Side-chain substitutions in a minibinder against a transporter substrate-binding protein

The starting design is a helical minibinder of 77 residues, modelled against a transporter substrate-binding domain-containing protein from Enterobacterales. The structures and binding effects described here all come from computation, and none is an experimental measurement.

Target sequence: LSNPVYLDQLAVASIEGYDTLDQLKGKKVGTVEGYAWVTQMENELEGSTTYPSSLNLAQDIQSKRIDAGLEGYGAAVVLNKNSNVKVRLLKADPR

Starting binder sequence: SEAAQREYARRDPDGALDFWVRKIAGDPEASERFLRILIRALIEGGALEAALERLANDDDVSDEVRSAFADTLQRMQ

Predicted complex (target, then binder):
């Protein structure tokens, strides 16, 4: 059986609906501090920002202060589902 | 006890979620321990997506509580 979506899958949260790392190059991208993917994000994307919480990240995406968030799918959904922000699974996840 | 909490979450996932939201979300350490047990039970029972939907759509749940759930879920990944 496939793994549950919420355990081990990254998503992109963005108003534009991005879903690849290539689309994120040159964009202002954030994640939540303290997670294992933060190092991978810093290696792949210039100009990334870490946030102290999923709420802080979601607020900045929703207000257009940043272009996207890279985070766990479930976390992105619970904070962004009823907003202008689209949540899409990251294609070709390099992990 | 952790075993009692696991059994509660397994048998009554909706009630356990309500308990977490209303009674212990304000106590960070107890909240996180119980929430990890709850999330694991929701995953095992195939109910995590429904729980996320409930939290996202329940107007009585604050964004801070939603974030606590989300942050704990991410730390488990």
């Amino acid at each position: 059986l496939s793994n549950p979506v919420y355990l081990d899958q990254l998503a992109v949260a963005s108003i534009e609906g991005y879903d690849t790392l290539d689309q994120l190059k040159g964009k202002k991208v954030g994640t939540v501090e303290g997670y294992a993917w933060v190092t991978q994000m810093e290696n792949e994307l210039e100009g990334s920002t870490t946030y102290p919480s999923s709420l802080n990240l979601a607020q900045d995406i929703q207000s257009k202060r940043i272009d996207a968030g890279l985070e766990g799918y479930g976390a992105a959904v619970v904070l962004n589902k009823n907003s202008n922000v689209k949540v899409r699974l990251l294609k070709a996840d390099p992990r | 006890s952790e075993a009692a909490q696991r059994e509660y979450a397994r048998r009554d996932p909706d009630g356990a979620l309500d308990f977490w939201v209303r009674k212990i979300a304000g106590d960070p350490e107890a909240s996180e321990r119980f929430l990890r047990i709850l999330i694991r039970a929701l995953i095992e029972g195939g109910a995590l997506e429904a729980a996320l939907e409930r939290l996202a759509n329940d107007d009585d749940v604050s964004d801070e509580v939603r974030s606590a759930f989300a942050d704990t879920l991410q730390r488990m990944q």

The binder sits on the target mainly through its fourth and fifth helices. Helix 4 runs from the target's Y6, past G74 and V78, to K81 and N82. Helix 5 lies against the target's Y35, S54, L55 and the helical stretch from G74 to L79. The binder's I43, in helix 3, and its terminal Q77 both reach the target's L7. Each design below is compared with the reference, meaning the best design so far, which at first is this one.

The first design combines A to F at position 9, N to K at position 57 and R to L at position 66. It is far less likely to bind, by the model, which finds no reliable placement for it. The binder's A9 has no lasting target contact, but N57 hydrogen bonds to the target's N82, and R66 lies against the target's V78 and L79. Either contact could be disturbed, and the loss cannot be assigned to one substitution.

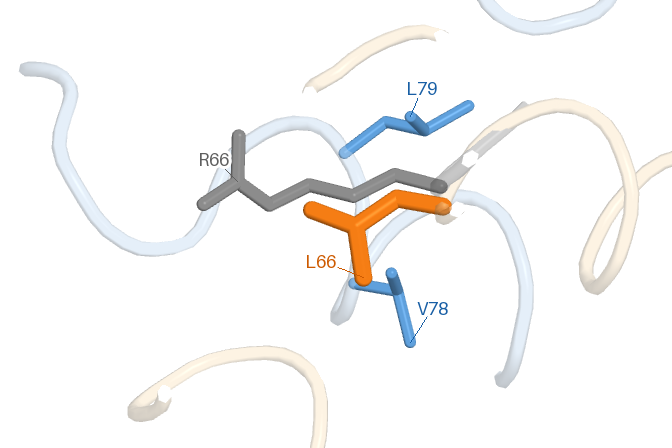
R to L at binder position 66 near the target's V78 and L79, with the old side chain gray, the new one orange and target residues blue. In every panel, a dashed line is a polar contact in that particular model; some don't hold up in repeat predictions, and the text doesn't count them.

Changing A to K at position 56, in helix 4, is predicted to destabilize the complex severely. The alanine nestles against the target's V78 and K81, and its backbone hydrogen bonds to N82. With lysine, no dependable pose emerges. A long, positive side chain probably suits neither this close approach nor the neighboring target lysine.

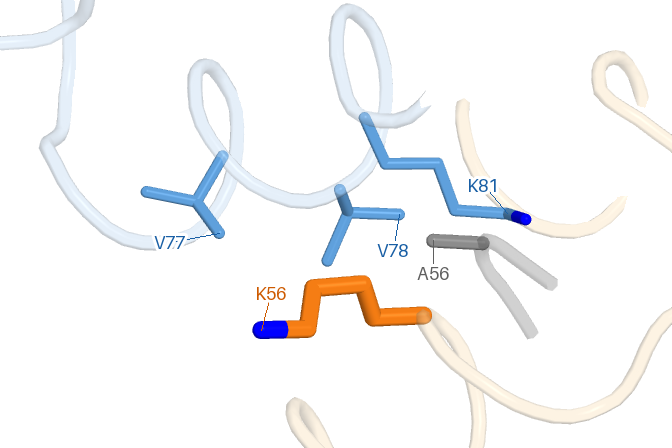
A to K at binder position 56, with the target's V77, V78 and K81.

With S to G at position 67, in helix 5, the predicted effect is positive. Serine rests on the target's L55 and hydrogen bonds to its backbone, whereas glycine only grazes the target's L55 and L79. Elsewhere, the binder's own L55 gains contact with the target's V78, and binder A70 reaches L79 as R66 loosens from it. Removing the side chain may let the helices settle differently. This design becomes the reference.

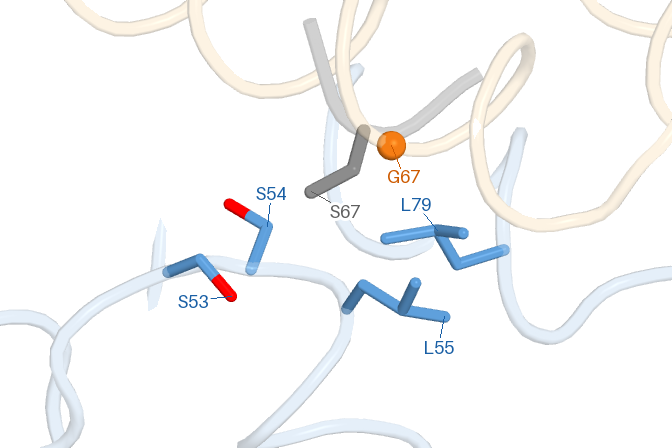
S to G at binder position 67, with the target's S53, S54, L55 and L79.

L to W at position 52, in helix 4, gives a much poorer predicted binder. Tryptophan keeps the leucine's contacts with the target's Y6, G74 and V78 and adds a hydrogen bond to Y6. However, the pose shifts. Binder D71 gains a hydrogen bond to the target's Y35, but binder I43 leaves L7, binder L55 leaves V78, and the salt bridge from binder E53 to K81 breaks. The large ring seems to fit only at its neighbors' expense.

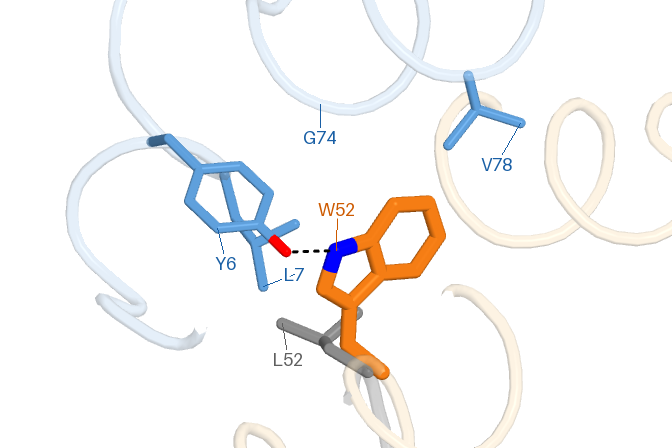
L to W at binder position 52, with the old binder laid onto the new pose beside the target's Y6, L7, G74 and V78.

L to R at position 52 is predicted to weaken binding greatly. The model cannot place this binder with any certainty. Arginine would bring length and charge to the largely nonpolar patch formed by the target's Y6, G74 and V78. Together with the tryptophan result, this suggests a site for a medium-sized hydrophobic residue.

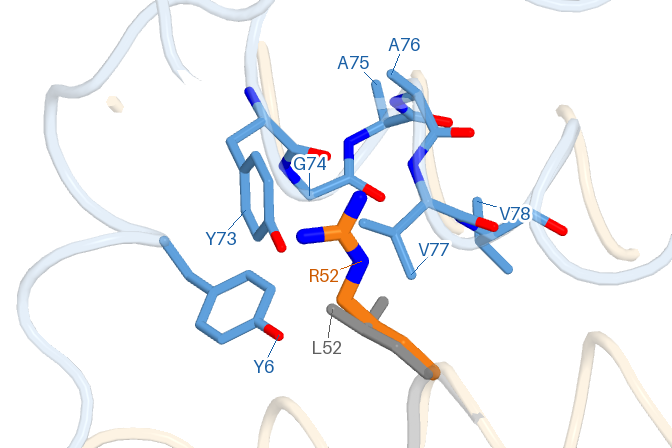
L to R at binder position 52, laid onto the earlier pose, with the target's Y6 and Y73 through V78.

For R to Y at position 66, in helix 5, the predicted effect is strongly negative. In the reference, arginine only brushes the target's V78 and L79, yet the tyrosine design has no reliable pose. Such light contacts do not explain so large a loss, although a rigid ring may fit less easily than a flexible chain.

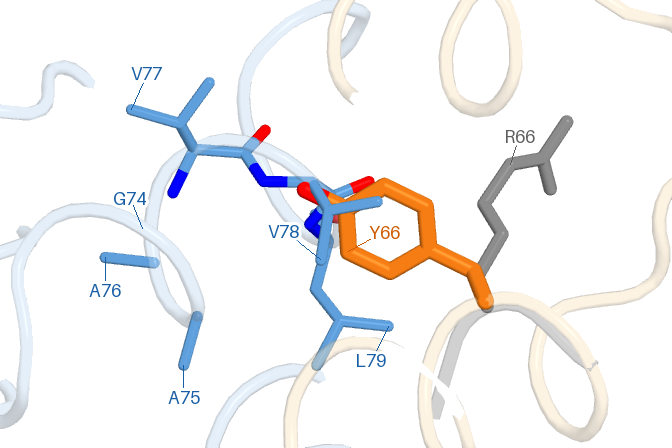
R to Y at binder position 66, laid onto the earlier pose, with the target's G74 through L79.

Substituting Q to N at position 77, the binder's last residue, leaves predicted binding about the same. Glutamine lies against the target's L7, while the shorter asparagine hydrogen bonds to that residue's backbone. One modest contact appears to stand in for another, and the reference is kept.

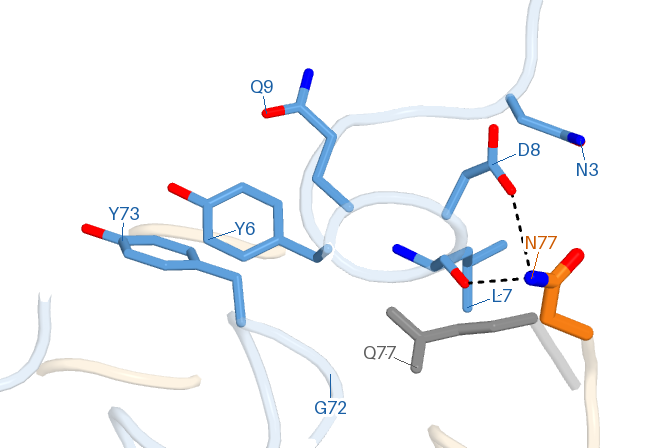
Q to N at binder position 77, with target residues including Y6, L7, D8 and Q9.

Q to A at position 77 also has a neutral predicted effect. Alanine still touches the target's L7, although the binder's I43 loses its contact there. The glutamine's amide group seems dispensable, as is plausible at a chain end.

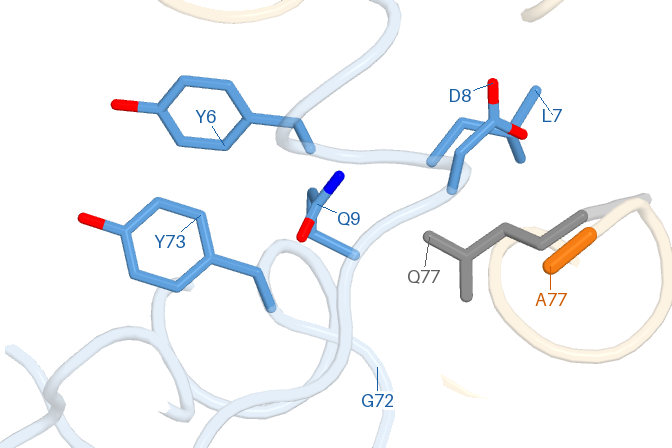
Q to A at binder position 77, with target residues including Y6, L7 and D8.

A design with E to D at position 53, in helix 4, is about as likely to bind as the reference, by the model. Aspartate keeps the salt bridge to the target's K81 but not the glutamate's packing against it. Binder I43 and Q77 also slip off the target's L7, and binder R75 off Y35. The negative charge may matter more here than side-chain length.

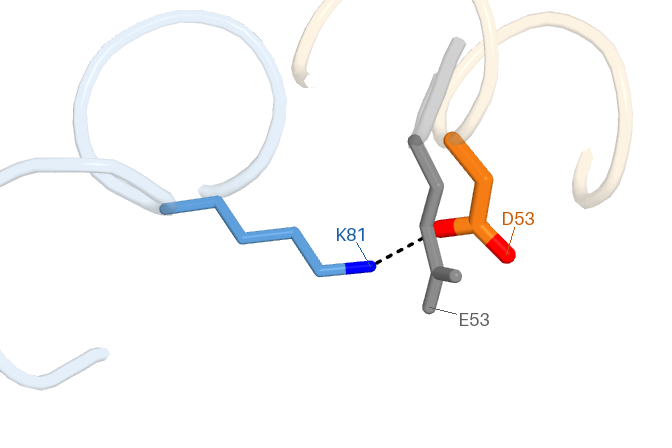
E to D at binder position 53, with the target's K81.

The next design carries I to G at position 43, A to D at position 56 and G to E at position 67. It is predicted to destabilize the complex greatly, and no trustworthy pose is found. Glycine removes the side chain that meets the target's L7, aspartate puts a charge against V78, and glutamate adds bulk and charge beside the target's L55 and L79. Any of these could contribute.

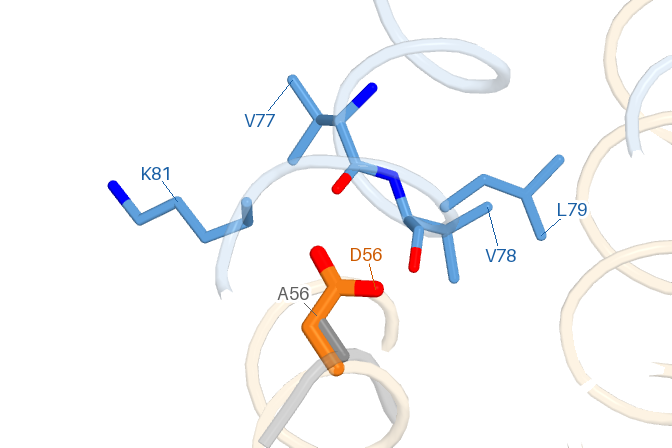
A to D at binder position 56, laid onto the earlier pose, with the target's V77, V78, L79 and K81.

L to D at position 48, in helix 4, makes a far poorer predicted binder. Leucine lightly touches the target's Y6, while aspartate only skims S2, N3 and V5. Binder E49 gains packing and a hydrogen bond with the target's Y73, and binder F69 meets V78, but binder R75 and Q77 lose Y35 and L7 respectively. This exchange does not clearly account for the drop. Aspartate may be a poor neighbor for Y6, and it is also less suited to helices than leucine.

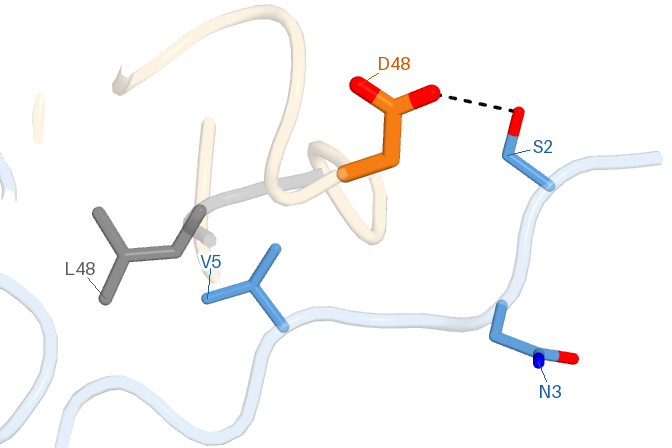
L to D at binder position 48, with the old binder laid onto the new pose beside the target's S2, N3 and V5.

Next door, E to V at position 49 is predicted to weaken binding. Glutamate lies along the target's Y6, whereas valine makes only faint contact with N3. The short, branched side chain apparently lacks the reach to cover the ring, despite being more hydrophobic.

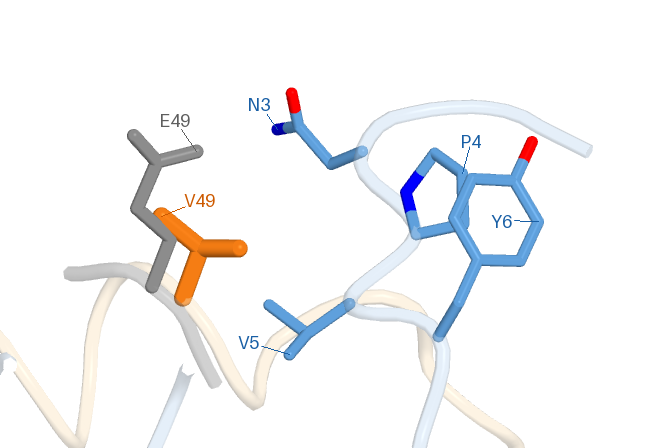
E to V at binder position 49, with the target's N3, P4, V5 and Y6.

With Q to E at position 77, the predicted effect is negligible. Glutamate gives up the glutamine's packing on the target's L7 and just brushes L7 and D8. Even a negative charge near that aspartate is tolerated, which suggests that little depends on this terminal side chain.

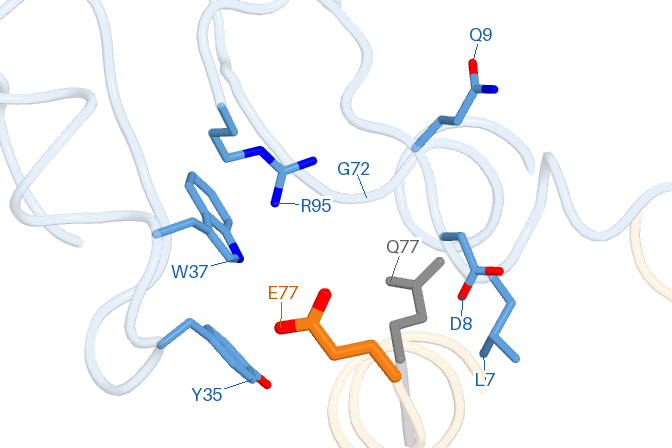
Q to E at binder position 77, with target residues including L7, D8, Q9 and Y35.

N to L at position 57, in helix 4, is predicted to strengthen binding. In the reference, the asparagine has only a glancing contact with the target's N82, having lost its original hydrogen bond. Leucine rests against both K81 and N82. Lysine has a long hydrocarbon stem beneath its charge, which probably gives leucine a useful surface. This design is the new reference, with G67 and L57 both carried forward.

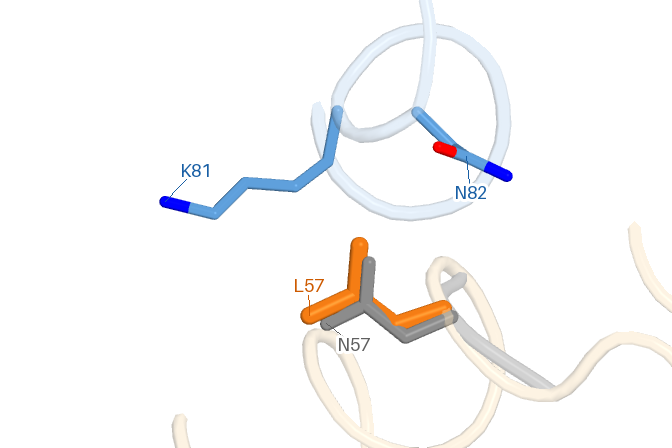
N to L at binder position 57, with the target's K81 and N82.

Combining L to E at position 55, D to R at position 71 and L to K at position 73 makes the binder much less likely to bind, by the model. No convincing pose remains. In the reference, binder L55 and L73 cover the target's V78 and G74, while binder D71 touches S53 and hydrogen bonds to the side chain and backbone of S54. Putting charges in place of the leucines is a plausible cause, but the arginine's share cannot be separated.

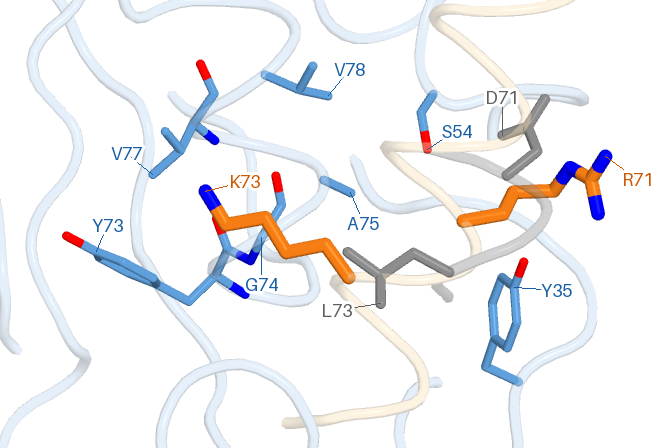
D to R at binder position 71 and L to K at position 73, laid onto the earlier pose, with target residues including Y35, S54, G74 and V78.

For L to W at position 57, D to M at position 63 and A to M at position 70, the predicted effect is sharply negative, with no reliable placement. Binder L57 lies on the target's K81 and N82, D63 grazes the target's L55 and L79, and A70 sits against A75 and L79. All three side chains grow, so crowding is a reasonable guess, though its location is uncertain.

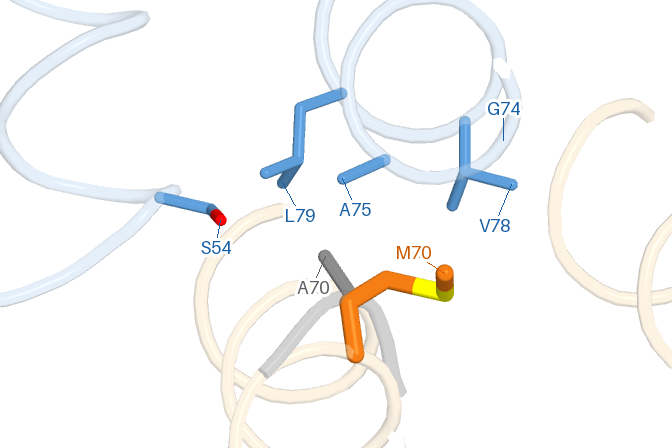
A to M at binder position 70, with the target's S54, G74, A75, V78 and L79.

Another design brings together L to Y at position 48, G to S at position 67 and D to Y at position 71. It is a better predicted binder. Binder Y48 packs against the target's Y6, which leucine only brushed, and the restored S67 again rests on the target's L55. Binder Y71 has no lasting target contact, so the aspartate's hydrogen bonds to S54 disappear. Binder E49 and L52 now engage the target's Y73, while binder L55, A70 and Q74 lose V78, L79 and S54 respectively.

Fuller coverage of the target's Y6 and Y73 may outweigh those losses, but no single substitution can take the credit. The hydrogen bond from E49 to Y73 also appears with aspartate at position 48, so it is not enough alone. This design becomes the reference, keeping L57.

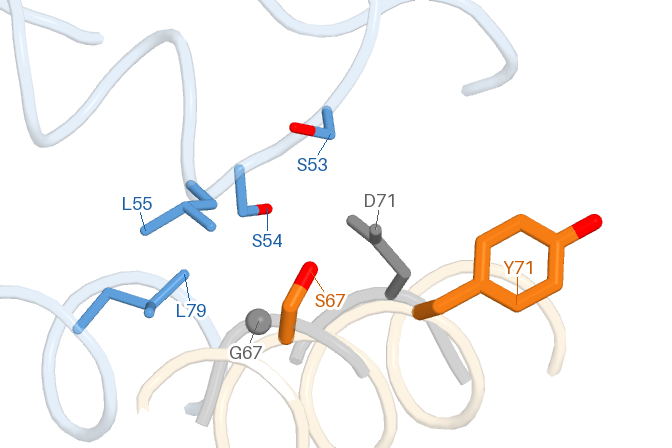
D to Y at binder position 71 and G to S at position 67, with the target's S53, S54, L55 and L79.

L to M at position 57 leaves predicted binding essentially unchanged. Methionine covers the target's K81 and N82 as leucine does, suggesting that either nonpolar chain serves. The reference keeps leucine.

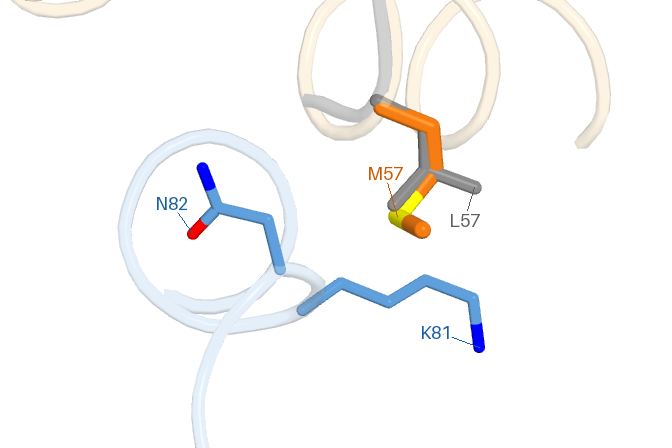
L to M at binder position 57, with the target's K81 and N82.

The combination of I to V at position 43, E to K at position 44 and A to D at position 56 is predicted to weaken binding drastically, leaving no dependable pose. Valine shortens a side chain that meets the target's N3 and L7, while binder E44 has no lasting target contact to lose. Aspartate again replaces the alanine against V78 and K81. It is a natural suspect given the other results at position 56, but it is never tested alone.

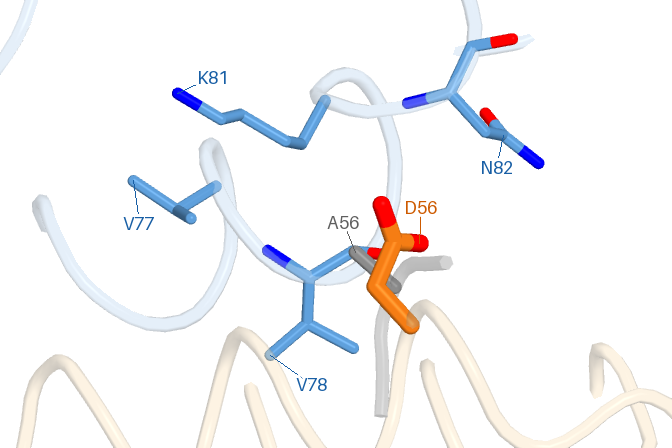
A to D at binder position 56, laid onto the earlier pose, with the target's V77, V78, K81 and N82.

The best design overall differs from the start by L to Y at position 48, N to L at position 57 and D to Y at position 71, with position 67 back at serine. It is a much better predicted binder than the starting design, and the model is confident in its interface.

Final binder sequence: SEAAQREYARRDPDGALDFWVRKIAGDPEASERFLRILIRALIEGGAYEAALERLALDDDVSDEVRSAFAYTLQRMQ

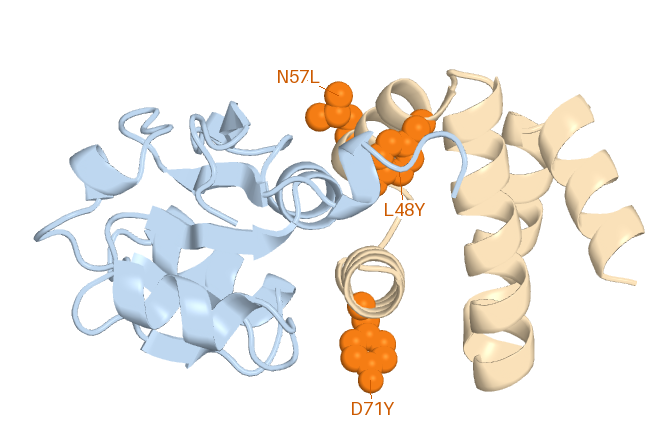
The final complex, with the target pale blue, the binder pale orange and the side chains that differ from the start as orange spheres.

The predictions favor a binder whose helix 4 fits closely along the target's Y6, Y73, G74, V78 and K81. On the binder, that means leucine at 52, a small alanine at 56, and leucine or methionine at 57. An acidic residue at 53 pairs with the target's K81, and glutamate at 49 reaches its Y6 and Y73. Tyrosine at 48 covers Y6, although it is tested only alongside other substitutions.

In helix 5, the favored designs keep arginine at 66, glycine or serine at 67, alanine at 70 and leucine at 73, the last two never varied alone. Hydrogen bonds from position 71 to the target's S54 appear dispensable, and position 77 accepts varied side chains. The predictions argue against tryptophan or arginine at 52, lysine and probably aspartate at 56, aspartate at 48, valine at 49 and tyrosine at 66. Overall, they favor covering the target's exposed rings and hydrocarbon surfaces while keeping bulk and charge out of the places where the helices approach closely.